# Designing a nanobody against a SmpA/OmlA domain lipoprotein

The target is the lipoprotein SmpA/OmlA domain-containing protein from Luteolibacter pohnpeiensis.

Target sequence: MKNQSPTTPKDAASEVQPAVPKLTEAQRADIKLMWETVQMQGGSKRKASSDRAQEAAHRVFSSISLTGLTRVQVISLLGDPEKASDSLYNFPFYPAPKGELVYRFDTGSYGWQFNISFDQRGRVIKVKSLGIE

Starting nanobody, numbered sequentially along the chain: QVQLQESGGGLVQAGGSLRLSCAASGRIGSIYSMGWYRQAPGKERELVATIYSRGSTYYADSVRGRFTIARDNAKNTVYLQMNSLNPEDTAVYYCNANVRNRDDNTLYQYWGQGTQVTVSS

All structures here are computed models of the complex, and all binding outcomes are predictions drawn from them, not measurements.

1. The first candidate is S33->D/L107->I. In the binder's CDR1, S33 only grazes target H58, while L107 in CDR3 lies against target W112 and S129 and shares a backbone hydrogen bond with S129. Computed binding drops sharply, and the starting design remains the running best. The model finds no reliable placement for the nanobody. The added charge or isoleucine's branching next to the backbone could be responsible, but this pair cannot separate them.

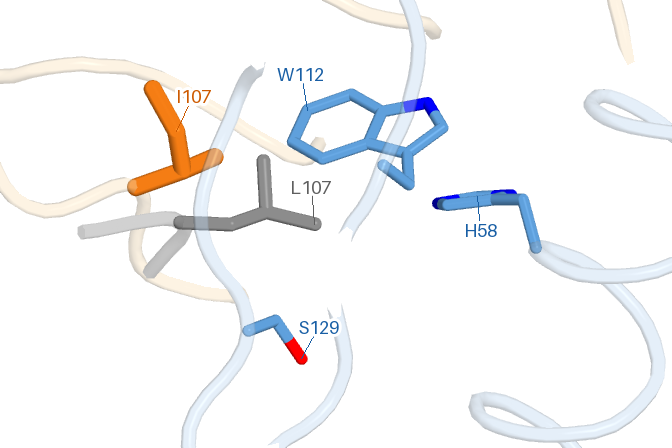
L107->I overlaid on the earlier pose near H58, W112 and S129, with the old side chain gray, the new one orange and target residues blue. In every panel, a dashed line is a polar contact in that particular model; the discussion ignores those that don't recur across predictions.

2. Y32->W changes a CDR1 tyrosine that hydrogen-bonds to target Q54 and W112 and rests against H58 and W112. The candidate ranks better and becomes the running best. The nanobody shifts, and W32 now contacts target Y110, W112 and G131 through E133, with hydrogen bonds involving the backbone at Y110 and G111. Binder S53 and R54 gain hydrogen bonds to target Y110 and S109, while binder Y52 loses its bond to R59 and N105 loses some contact with G131. The broader ring probably helps by covering more surface, though the whole rearrangement may contribute.

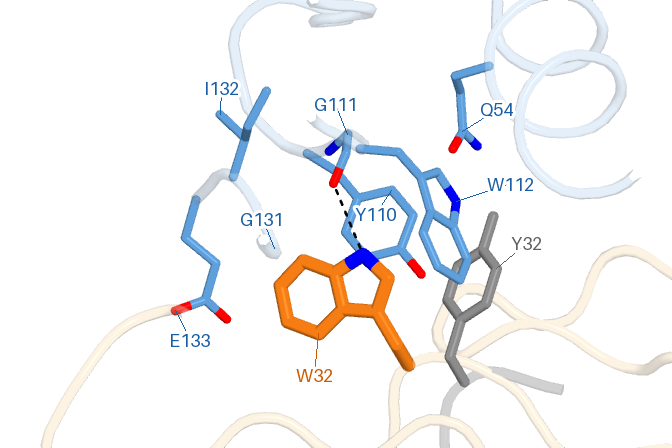
Y32->W with target Q54, Y110 through W112, and G131 through E133.

3. T50->A trims a CDR2 threonine that makes only glancing contact with target H58. By the model, this candidate is far less likely to bind, and it is dropped. No dependable pose emerges, and so small a contact does not explain the loss. The threonine may support neighboring binder side chains.

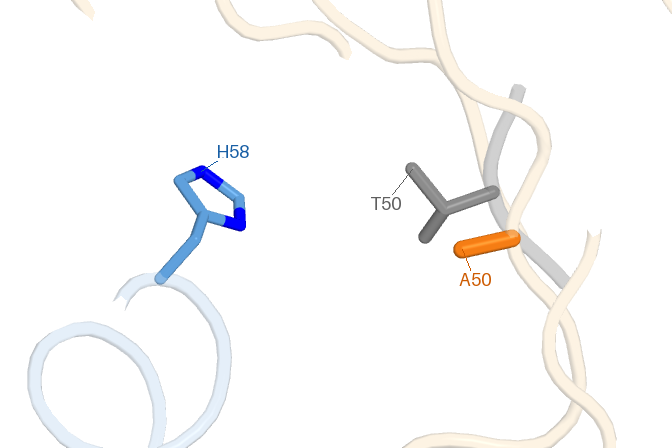
T50->A beside target H58.

4. Y52->F removes the hydroxyl from a CDR2 tyrosine that lies against target E55, H58 and W112 and hydrogen-bonds to H58. The swap is predicted to diminish binding greatly, so the running best stands. The model cannot settle on a complex. Since phenylalanine keeps the ring, the hydroxyl appears important, plausibly as a partner for the polar side chains of this target helix.

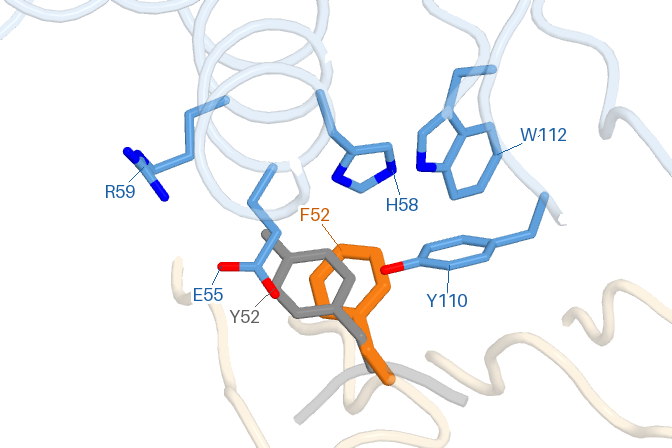
Y52->F among target E55, H58, R59, Y110 and W112.

5. Y52->F/L107->A combines that swap with a shorter side chain in CDR3. Binder Y52 has the contacts just described, and L107 touches target W112 and S129 through G131, with its backbone bonded to S129. This candidate ranks much worse and is set aside. It has no trustworthy pose, but Y52->F alone has the same effect, so we learn little about alanine at 107.

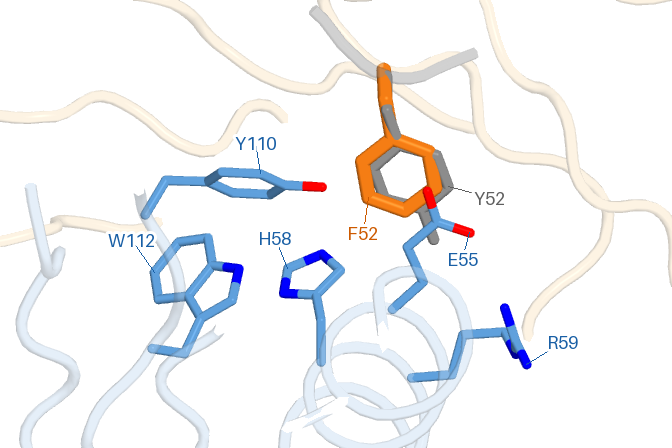
Y52->F, from the paired swap, with target E55, H58, R59, Y110 and W112.

6. L107->G removes the leucine side chain altogether from its place against target W112 and the S129 to G131 strand. Computed binding goes up, making this the running best, with W32 retained. The pose moves again, and the backbone hydrogen bond from binder position 107 now goes to G131 instead of S129. Binder W32 gives up its bonds to Y110 and G111 and its contact with G131, settling against target Q54, E55 and H58. Pairing with a strand needs only main-chain atoms, and glycine may give CDR3 the room or flexibility to do it more comfortably.

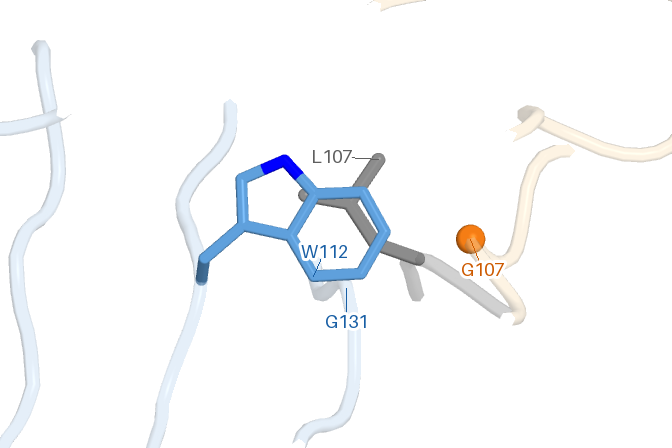
L107->G near target W112 and G131, with the old binder overlaid on the new pose.

7. T106->S/G107->K alters adjacent CDR3 residues. T106 brushes target L130 and G131, and G107 pairs with the backbone of G131. The model rates the candidate much less likely to bind, and neither swap is kept. There is no credible pose to inspect. A long, charged lysine might crowd the strand pairing, although the loss of threonine's methyl group could also matter.

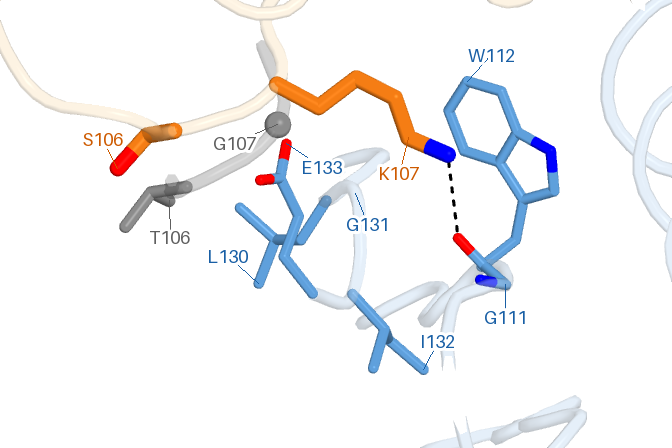
T106->S/G107->K alongside target G111, W112 and L130 through E133.

8. Y52->Q/S56->G changes the CDR2 residues facing the target helix. Binder Y52 sits against E55 and H58 and hydrogen-bonds to H58, while S56 hydrogen-bonds to E55. Computed binding falls steeply, leaving the running best in place. The nanobody's position becomes uncertain. Glutamine is polar but lacks the ring, and glycine has no hydroxyl to offer E55, so either change could loosen this patch.

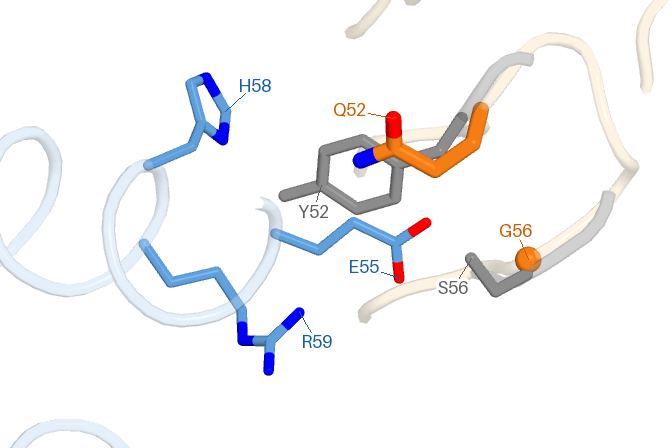
Y52->Q/S56->G overlaid on the earlier pose beside target E55, H58 and R59.

9. Y52->N/Q109->P replaces the same tyrosine, with its contacts to target E55 and H58, along with a CDR3 glutamine that just reaches target S129. The pair ranks far worse and is discarded. No convincing complex forms in the model. Asparagine is probably too short to stand in for tyrosine, but proline also restricts the backbone and removes an amide hydrogen, so the cause remains open.

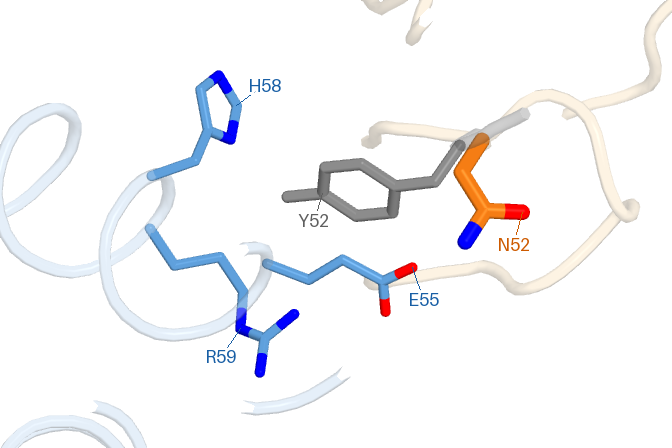
Y52->N overlaid on the earlier pose near target E55, H58 and R59.

10. In S33->G/Y108->M, the CDR1 serine is at the fringe of target H58, and the CDR3 tyrosine rests on target L130. These swaps are predicted to diminish binding severely and are not carried forward. The model offers no reliable pose. Methionine may cover the leucine less well than a flat ring, or glycine may loosen CDR1. Neither is tested alone.

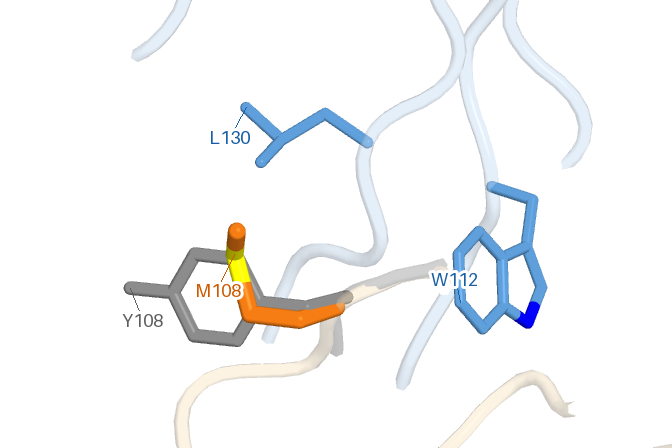
Y108->M overlaid on the earlier pose with target W112 and L130.

11. R100->Q takes the charge off a CDR3 arginine that forms a salt bridge with target E133. The candidate is far less likely to bind, by the model, so the arginine stays. No pose can be assigned with confidence. Glutamine is shorter and neutral, which suggests that arginine's reach, its charge or both help hold CDR3 against the end of the target chain.

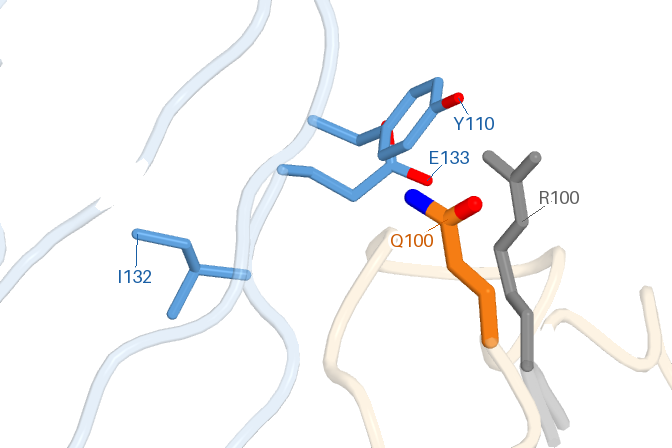
R100->Q overlaid on the earlier pose near target Y110, I132 and E133.

12. N98->E lengthens and charges a CDR3 asparagine that lies against target W112. Computed binding goes down by a wide margin, and the running best is unchanged. The model again leaves the placement unresolved. A likely reason is that a carboxylate is costly to shield from water beside a tryptophan without a firmly positive partner.

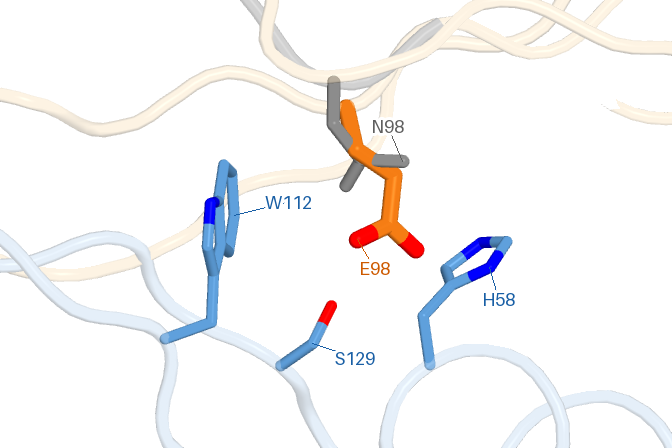
N98->E overlaid on the earlier pose among target H58, W112 and S129.

13. W32->Y/N98->Q restores the CDR1 tyrosine and puts a longer amide in CDR3. Beforehand, binder W32 lies against target Q54, E55, H58 and W112, and N98 against W112. The pair is predicted to boost binding and becomes the running best, keeping G107. In the shifted pose, Y32 hydrogen-bonds to Q54 and rests on H58 and W112, while Q98 hydrogen-bonds to H58 and S62. Binder R100 gains contact with W112, and N105 and G107 pair with the backbone of G131 and S129, respectively. Binder Y52 lets go of H58, and Y37 of S62. Glutamine has glutamate's reach but is neutral and can donate hydrogen bonds, which may suit this site, though the gain cannot be assigned to either swap alone.

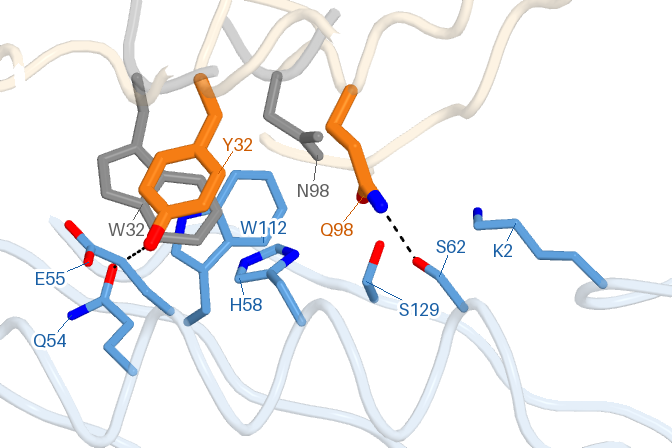
W32->Y/N98->Q with target Q54, E55, H58, S62, W112 and S129.

14. Q109->H changes a CDR3 glutamine that now lightly touches target S62. The candidate ranks about the same, so the running best keeps its glutamine. H109 makes a hydrogen bond to S62, and binder T106 gains contact with target K128. These additions bring no clear predicted benefit, perhaps because a bond at the edge of an interface mostly replaces one to water.

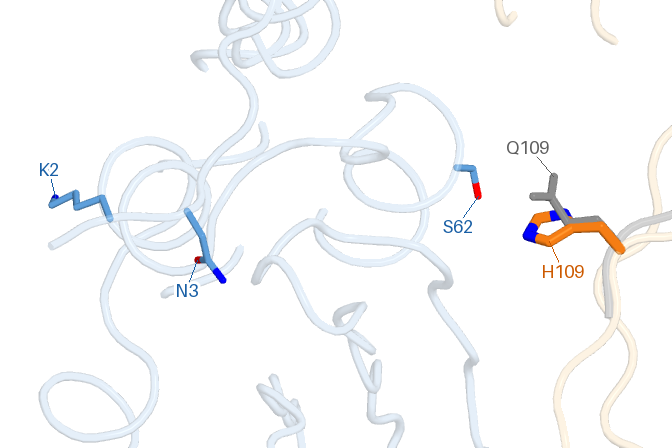
Q109->H near target K2, N3 and S62.

15. Y32->T/Y58->W changes aromatic residues in CDR1 and CDR2. Binder Y32 hydrogen-bonds to target Q54 and lies against H58 and W112, while binder Y58 rests on target R59. The candidate ranks much worse and is not retained. It yields no dependable pose. Threonine probably cannot fill a space that accepts tyrosine or tryptophan, but the larger ring at 58 could also fit poorly.

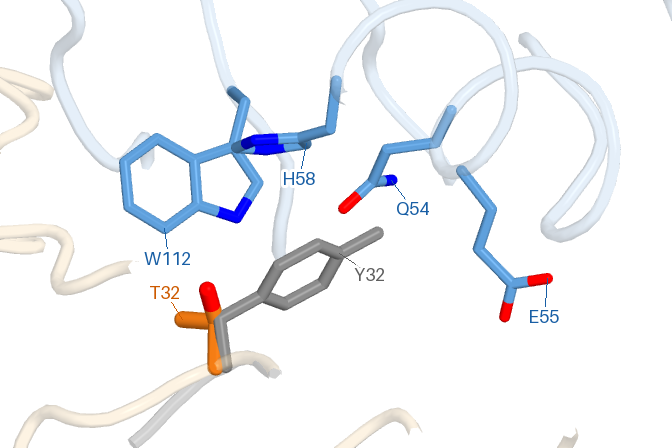
Y32->T overlaid on the earlier pose with target Q54, E55, H58 and W112.

The best design overall is candidate 13, which differs from the start by N98->Q/L107->G, position 32 having returned to tyrosine. It ranks far better than the starting nanobody, and its predicted interface is moderately confident.

Final sequence: QVQLQESGGGLVQAGGSLRLSCAASGRIGSIYSMGWYRQAPGKERELVATIYSRGSTYYADSVRGRFTIARDNAKNTVYLQMNSLNPEDTAVYYCNAQVRNRDDNTGYQYWGQGTQVTVSS

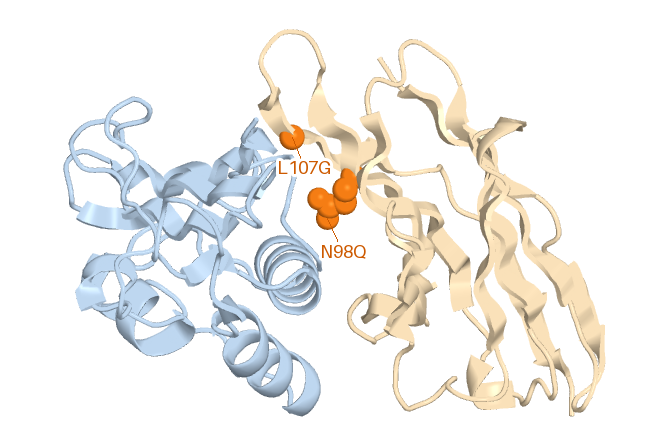
The whole final complex, with the target pale blue, the binder pale orange and side chains that differ from the start as orange spheres.

The predictions favor a binder that spans the target's D51 to S62 helical face, W112 and the strand around S129 to G131. Along the helix, they favor aromatic and hydrogen-bonding side chains. Binder position 32 suits a large ring against H58 and W112, with tyrosine also bonding to Q54. Position 52 favors tyrosine, hydroxyl included, which in the final model lies on E55 and bonds to R59. Neutral Q98 reaches H58 and S62. Supporting these, binder R54 forms a salt bridge with E55, S56 hydrogen-bonds to it, and L47 and Y58 flank R59, though none of these supporting residues is tested alone.

Along the strand, the model favors backbone pairing through binder N105 and G107, with glycine preferred over leucine at 107. Arginine is favored at 100, even though it finishes against W112 and G131 while N105 bonds to E133.

The predictions argue against phenylalanine at binder position 52, glutamate at 98, glutamine at 100 and alanine at 50, despite that position's slight contact. Aspartate or glycine at 33, lysine at 107, proline at 109 and threonine at 32 also warrant caution, but each appears only alongside another swap.